The binder covered a mostly helical surface of an ANTAR domain-containing protein from Actinomycetota, where hydrophobic side chains lay beside glutamates, arginines and a histidine, with short loops at the edges.

Target sequence: MSLTEELEATETESARVERWRAETLMRVGYDAASAAGLAARSDIDLHRAIELIEAGCPAETALRILL

Starting antibody Fv: VH: EVQLVQSGAEVKKPGSSVKVSCKASGGSVNRHTSSWVRQAPGQGLEWMGVILIPAGNTNYAQKFQGRVTITADESTSTAYMELSSLRSEDTAVYYCARRLKDEETGETGDYWGQGTLVTVSS VL: NFMLTQPHSVSESPGKTVTISCTRSSGDIFILTLQWYQQRPGSAPTTVIYDGNKRPSGVPDRFSGSIDSSSNSASLTISGLKTEDEADYYCQSFDVSVRQRVFGGGTKLTVL

Folding the sequences together gives this model.
């Protein structure tokens, strides 16, 4: 496997994970722009973002806690 | 290693209130949720609500809205659930649960307290 | 609002495989809010599956979870059944529309 193929495989996997994260966040109530921003940050735990919504935080408050 | 220890069984009269405590020990946790679930004798599990720690936000089951209050004291690692205007139907075992992420492994686990029997009788 | 429907009871012999279903009545089943709990007689519940298919540390790999979008259901599968698996099993999920956690009615597993 070439270095280029390894990088492309990693980016494709990363892009799929990011898309899944964004779709998941939108499903629990984050708007599209917020969900995309959160999904792009790998240091933001998806579980934490979902937990905030489940505990009754408004999405905008949840963003301030996460960011 | 994390243990959740709840307060002891209580017998209450209708119309009174009960406050159950749930203390966490044996670990260090930063941000987590503390949930409350009850189980009437011979029945299934029923979700009562959750508190977000340390932020203090709460979310209560619609059935208990207005009668349940969930609080937490970070300094003692203790969460509380208070249920007011008790009826005989509130006789149940009350459980606390916390969802925690292991800091070293990244794995998520739920920990459950031993349960607190609350008996409401005339 | 949705309900989660489970069979009231299931039984199977030691060493065999059992599947417990959890069907969501409205809206699509959602893997990341789906949990399975085991409750042995006289004991507090314990979590055996979180996020639809993940096992907490200490849960044997013979426990597995899955979802099926076409039937709008989740399943808990226990292979190599042991007598210690005899317990009540509950699924749980989050209802986004009303921000409520919902438990299934529970399934009594008998190992004979």

HC and LC mark the binder's heavy and light chains, each numbered sequentially rather than by an antibody scheme. All structures and rankings here came from computation, and no affinity was measured.

In the starting model, CDR-L1 lay against target W20, T24, R27, V28, L46 and I50, while CDR-L3 reached target V28 and E54. CDR-L2 and CDR-H3 met at target H47, and CDR-H2 covered target L52, A55 and C57. Each mutant was compared with the parent sequence, meaning the best design at that point.

## Mutant 1: LC F94L

LC F94L ranked higher than the starting design and became the parent sequence. Leucine kept this CDR-L3 position against target E54. Nearby, LC T33 gained contact with target I50, and LC R101 packed against its salt-bridge partner, target E54. The smaller side chain may have let these neighbours settle closer.

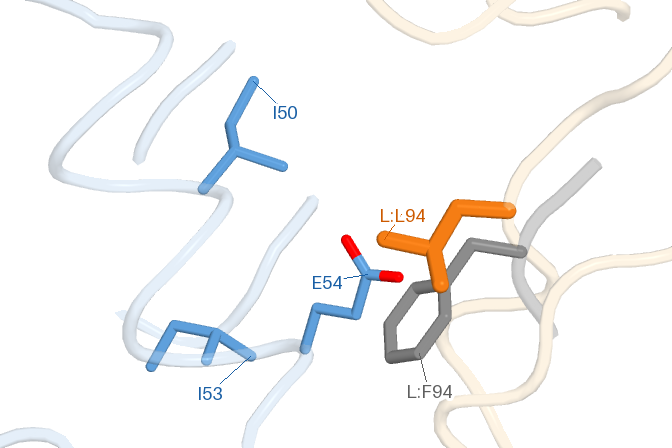
LC F94L beside target I50, I53 and E54, with the old side chain gray, the new one orange and target residues blue. Throughout, dashed lines are the polar contacts of just the one model drawn; some don't hold up in repeat predictions, and the text doesn't count them.

## Mutant 2: HC R31D

HC R31D scored about level with the parent sequence and was not kept. The CDR-H1 arginine had rested against target R48, placing two positive charges together. Aspartate removed that pairing but formed no lasting contact of its own. Although HC R99 gained a salt bridge to target D45 and contact with target E51, no net benefit appeared.

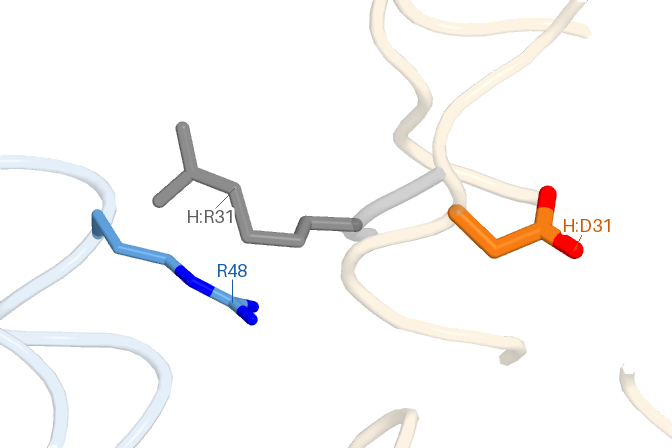
HC R31D shown with target R48.

## Mutant 3: HC N57V

Predicted affinity decreased with HC N57V, so the parent sequence stood. The CDR-H2 asparagine had only grazed target A55 and C57, and valine sat more firmly against both. Elsewhere, HC K101 gained a salt bridge to target D45, while HC R99 lost its hydrogen bond to target H47. These mixed changes did not clearly explain the decrease.

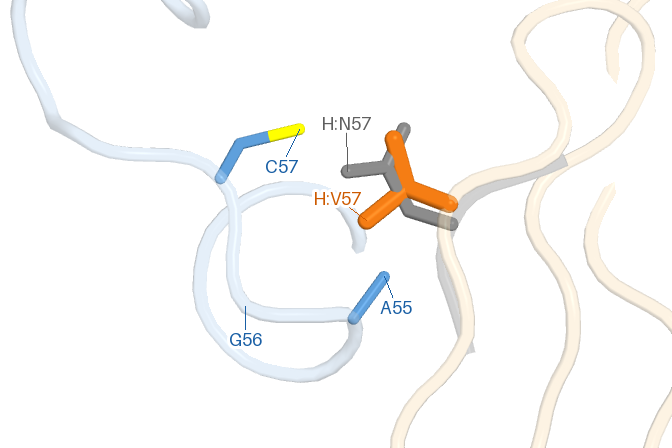
HC N57V beside target A55, G56 and C57.

## Mutant 4: LC R99K

LC R99K left the ranking essentially unchanged and was set aside. Lysine lay against target I53 as the CDR-L3 arginine had, suggesting that either long side chain could supply this contact. On the other chain, HC R99 lost its hydrogen bond to target H47 without evident cost.

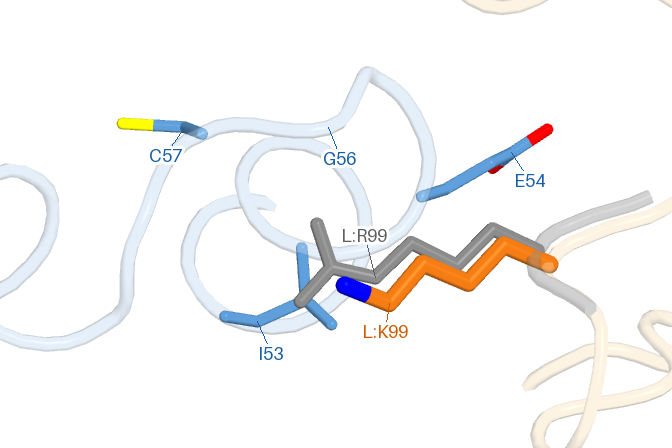
LC R99K with target I53, E54, G56 and C57.

## Mutant 5: HC V50K/LC D51T

HC V50K/LC D51T scored far below the parent sequence and was dropped. The model could not place this mutant reliably, so its contacts were unknown. Previously, HC V50 in CDR-H2 had touched target A55, and LC D51 in CDR-L2 had hydrogen-bonded to target H47. Crowding a charge against alanine or removing the histidine's acidic partner could each have hurt, but the effects were not separated.

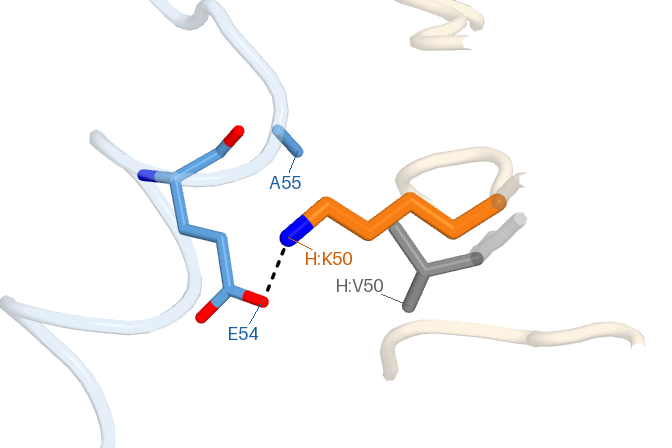
HC V50K beside target E54 and A55.

## Mutant 6: LC L32P/R101N

LC L32P/R101N was predicted to destabilize the complex and was not carried forward. In CDR-L1, proline kept target W20 and I50 but exchanged target L46 for T24, and LC T33 lost contact with target I50. In CDR-L3, asparagine offered target E54 a hydrogen bond in place of arginine's salt bridge and packing. Either substitution could have contributed.

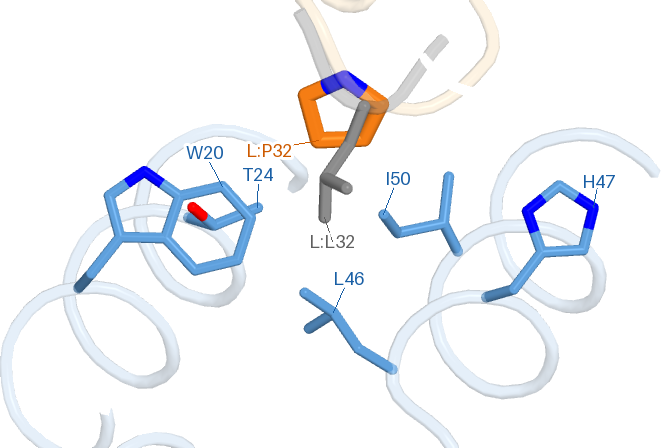
LC L32P among target W20, T24, L46, H47 and I50.

## Mutant 7: LC L32I

Predicted affinity increased with LC L32I, which joined LC F94L in the parent sequence. Isoleucine retained leucine's contacts with target W20, L46 and I50 and also reached target H47, although HC R99 lost its hydrogen bond to that histidine. Branching closer to the backbone probably suited the shape of this largely hydrophobic patch.

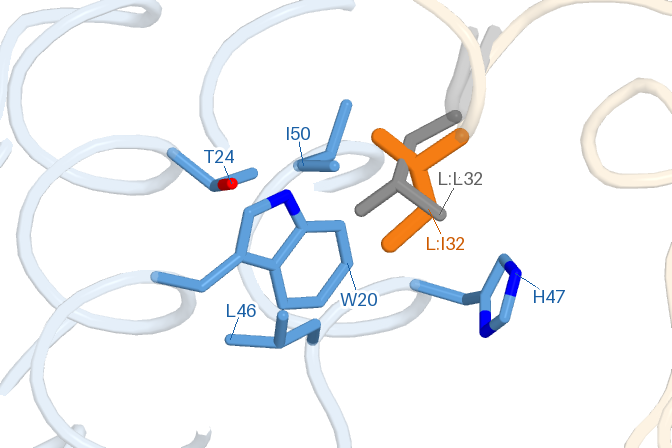
LC L32I with target W20, T24, L46, H47 and I50.

## Mutant 8: LC I29Y

LC I29Y ranked far lower than the parent sequence and was discarded. The backbone of LC I29 had hydrogen-bonded to target R27, whereas tyrosine made no persistent target contact. LC I32 also lost target W20. Since the original contact came from the backbone, the bulky ring may have acted indirectly, by distorting CDR-L1.

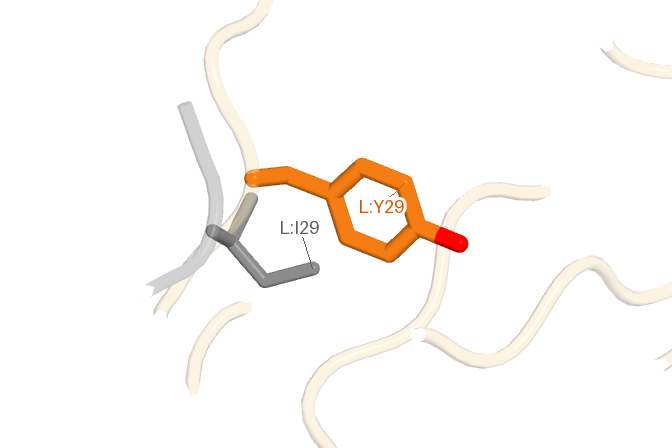
LC I29Y, with no target residue near enough to be drawn.

## Mutant 9: LC F30N

By the model, LC F30N was much less likely to bind, and the parent sequence was retained. The CDR-L1 phenylalanine had spanned target T24, R27 and V28, while asparagine only brushed R27. The backbone hydrogen bond from LC D28 to target R27 disappeared too. A small polar side chain apparently could not replace the ring, even with LC I32 now touching target T24.

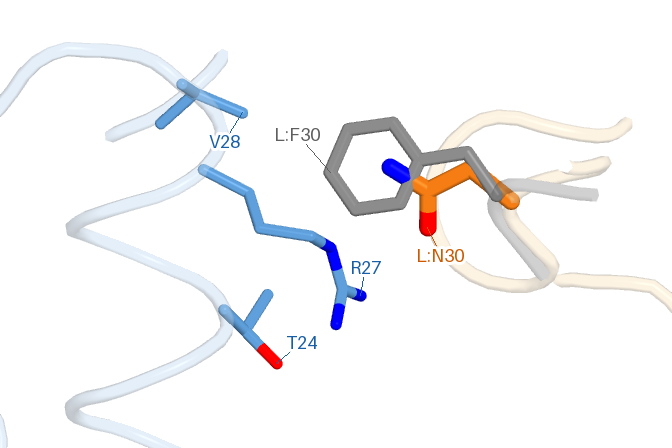
LC F30N beside target T24, R27 and V28.

## Mutant 10: LC R99G

With LC R99G, predicted affinity decreased sharply, so arginine stayed. In this parent sequence it had lain against target I53 and hydrogen-bonded to that residue's backbone. Glycine made only a glancing contact with target E54. Given that lysine had been tolerated, the likely cost was lost side-chain packing, perhaps compounded by a more flexible CDR-L3.

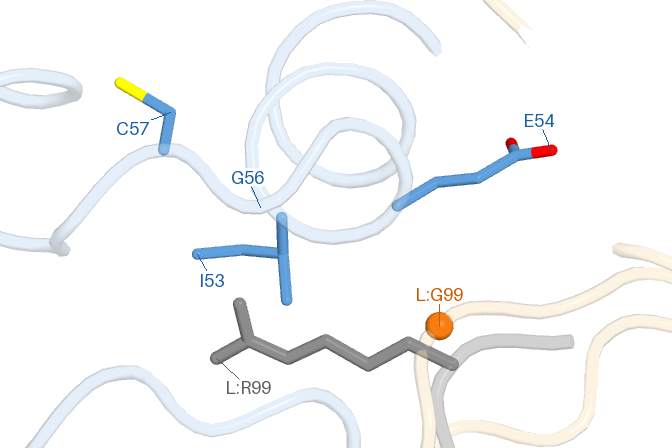
LC R99G near target I53, E54, G56 and C57.

## Mutant 11: LC F30Y

LC F30Y scored far below the parent sequence and was not kept. Tyrosine added only a hydroxyl, yet it lost target T24 and V28 and touched R27 alone. The backbones of LC D28 and LC I29 both lost their hydrogen bonds to target R27. The site seemed to lack room or a partner for the hydroxyl, so being aromatic was not enough.

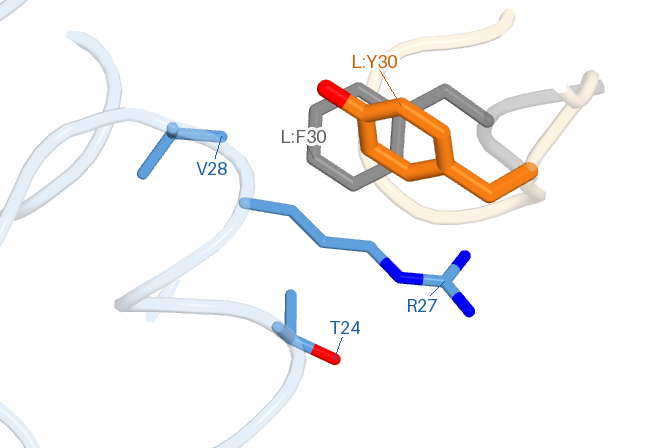
LC F30Y with target T24, R27 and V28.

## Mutant 12: LC I29E/I32L

LC I29E/I32L ranked far lower and was abandoned. No dependable arrangement of the complex emerged, leaving the fate of the CDR-L1 contacts with target R27 and the patch around target I50 unknown. LC I32L undid an earlier gain, but this sequence differed from mutant 1 only by LC I29E. That implicated the glutamate, whose charge may have unsettled a loop normally supported by isoleucine.

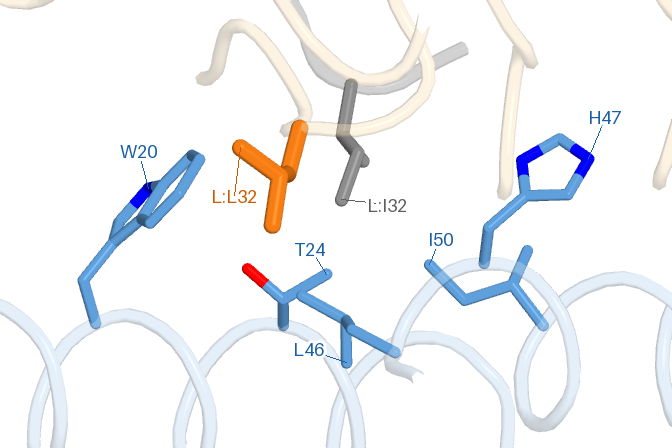
LC I32L among target W20, T24, L46, H47 and I50.

## Mutant 13: HC R99K/L100Y

HC R99K/L100Y was predicted to stabilize the complex, and both CDR-H3 substitutions entered the parent sequence. Arginine's salt bridge to target E51 gave way to lysine packing against the same residue. Neither leucine nor tyrosine at HC position 100 held a steady target contact. However, HC K101 gained a hydrogen bond to target H47, and HC T108 came to rest against it. The loop may have shifted favourably, though neither substitution could be credited alone.

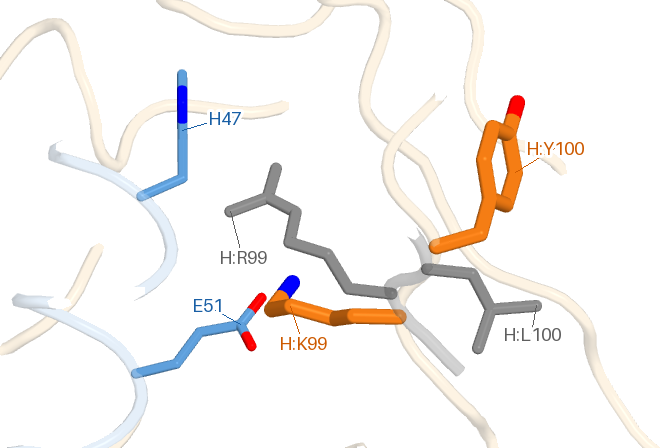
HC R99K/L100Y with target H47 and E51.

## Mutant 14: LC F30H/T33I

Predicted affinity fell steeply with LC F30H/T33I, and neither substitution was kept. Histidine touched target T24 and R27 and hydrogen-bonded to T24, but it missed target V28, and LC I29 lost its backbone bond to target R27. Isoleucine contacted target I50 as threonine had. The earlier LC F30 mutants made histidine the likelier cause, although it was not tested alone.

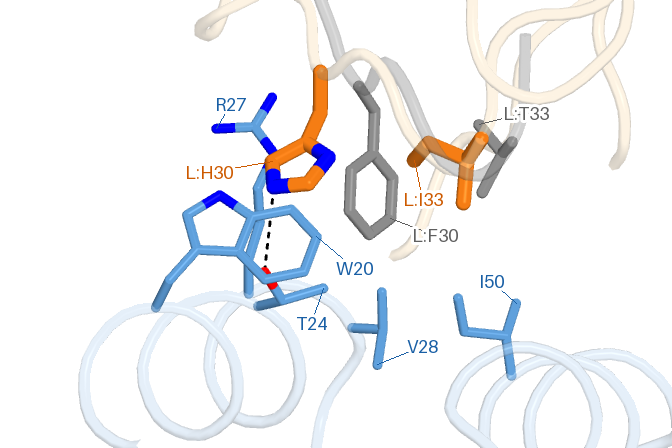
LC F30H/T33I beside target W20, T24, R27, V28 and I50.

## Mutant 15: LC F30A

LC F30A was predicted to destabilize the complex greatly, so phenylalanine remained. Alanine reached target R27 but not T24 or V28, and the backbone bonds from LC D28 and LC I29 to target R27 were lost. New contacts from LC L94 to target V28 and from LC R99 to target C57 did not compensate. The ring appeared both to cover the helix and to position the adjacent binder backbone.

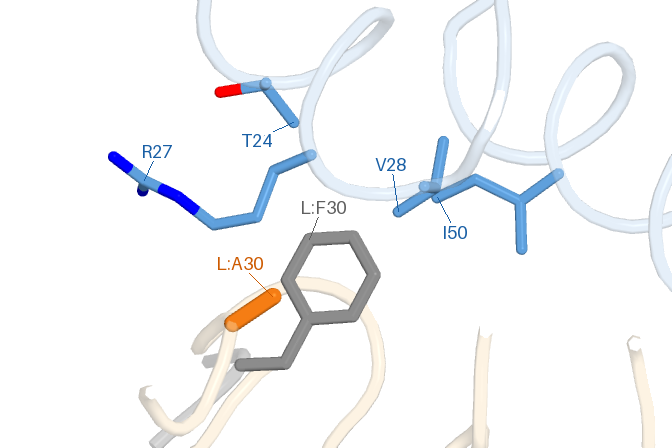
LC F30A near target T24, R27 and V28.

## Mutant 16: HC T58W/T108W

HC T58W/T108W ranked about even with the parent sequence, which stayed in place. In CDR-H2, a faint contact with target A55 became a hydrogen bond between backbones. In CDR-H3, tryptophan kept threonine's packing against target H47, added a hydrogen bond to it and reached target E51. HC T33 and HC L52 also gained contacts, but HC K99 lost target E51 and HC K101 lost its bond to target H47. Gains and losses may have cancelled.

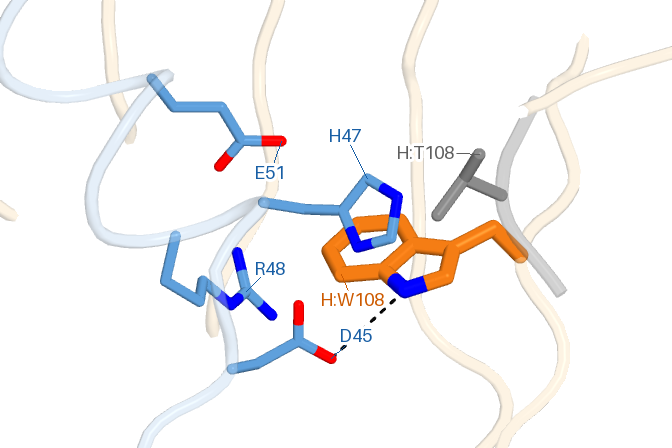
HC T108W with target D45, H47, R48 and E51.

## Mutant 17: HC N57V

Made again in the updated parent sequence, HC N57V left predicted affinity about the same and was not adopted. Asparagine had skimmed target A55 through P58, whereas valine settled on target G56. HC T33 gained a hydrogen bond to target E51, while HC K99 lost that glutamate and LC R99 lost its bond to the target I53 backbone. The contrast with mutant 3 suggested that the effect depended on the surrounding sequence.

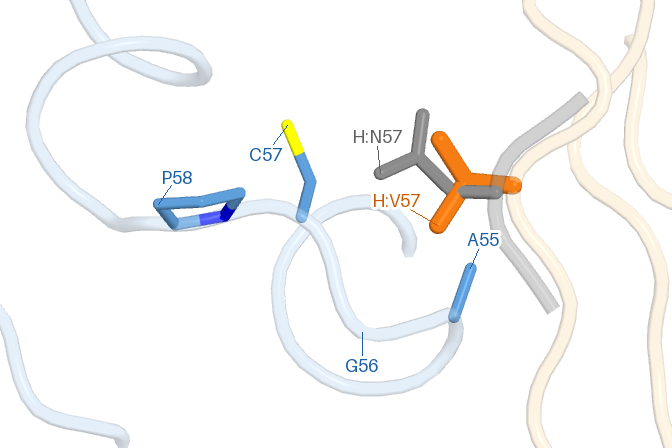
HC N57V beside target A55, G56, C57 and P58.

## Mutant 18: LC R99Y

LC R99Y scored on a par with the parent sequence and was not carried forward. Arginine had packed against target I53 and G56 and hydrogen-bonded to both backbones. Tyrosine instead lay against target V28, I53 and E54 and bonded to the V28 backbone. Together with the lysine and glycine mutants, this suggested that reaching target I53 mattered more than positive charge.

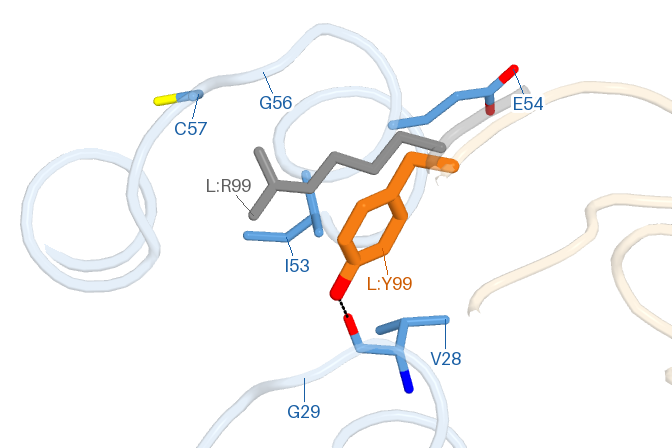
LC R99Y among target V28, G29, I53, E54, G56 and C57.

## The highest-ranked design

Mutant 13 was the best of the series and ranked far higher than the starting design. It carried LC L32I/F94L and HC R99K/L100Y, and its interface was predicted with confidence.

Final sequence: VH: EVQLVQSGAEVKKPGSSVKVSCKASGGSVNRHTSSWVRQAPGQGLEWMGVILIPAGNTNYAQKFQGRVTITADESTSTAYMELSSLRSEDTAVYYCARKYKDEETGETGDYWGQGTLVTVSS VL: NFMLTQPHSVSESPGKTVTISCTRSSGDIFIITLQWYQQRPGSAPTTVIYDGNKRPSGVPDRFSGSIDSSSNSASLTISGLKTEDEADYYCQSLDVSVRQRVFGGGTKLTVL

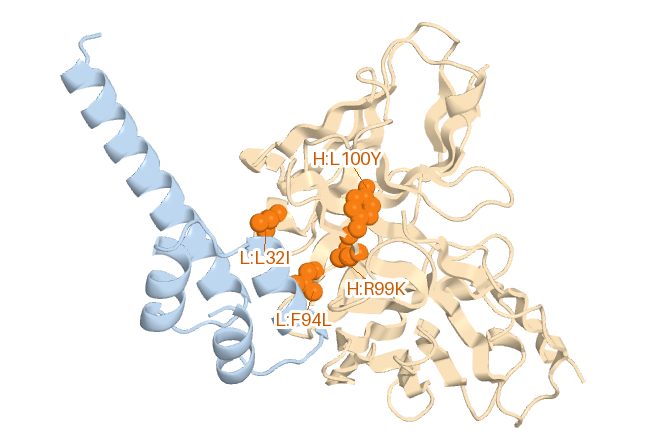
The whole final complex, with the target pale blue, the binder pale orange and side chains that differ from the start as orange spheres.

## What the predictions favoured

The clearest preferences lay in CDR-L1. The predictions favoured LC F30 across target T24, R27 and V28, with the backbones of LC D28 and LC I29 bonded to target R27. At LC position 32, isoleucine was preferred to leucine against target L46, H47 and I50. In CDR-L3, leucine outranked phenylalanine at LC position 94, beside the salt bridge from LC R101 to target E54. LC position 99 accepted arginine, lysine or tyrosine, all large enough to reach target I53.

Around the polar part of the site, the best model placed HC K99 against target E51, HC K101 at target D45 and H47, and both HC T108 and LC D51 at target H47. HC V50, L52 and N59 covered target L52, E54 and A55. None of these positions was varied alone, so their individual requirements remained uncertain.

Adding contacts or removing the like-charge pair at target R48 did not necessarily raise the ranking. The changes to avoid, by these predictions, were small or polar replacements for LC F30 (even tyrosine), a bulky aromatic or acidic residue at LC position 29, glycine at LC position 99, and the pairs HC V50K/LC D51T and LC L32P/R101N.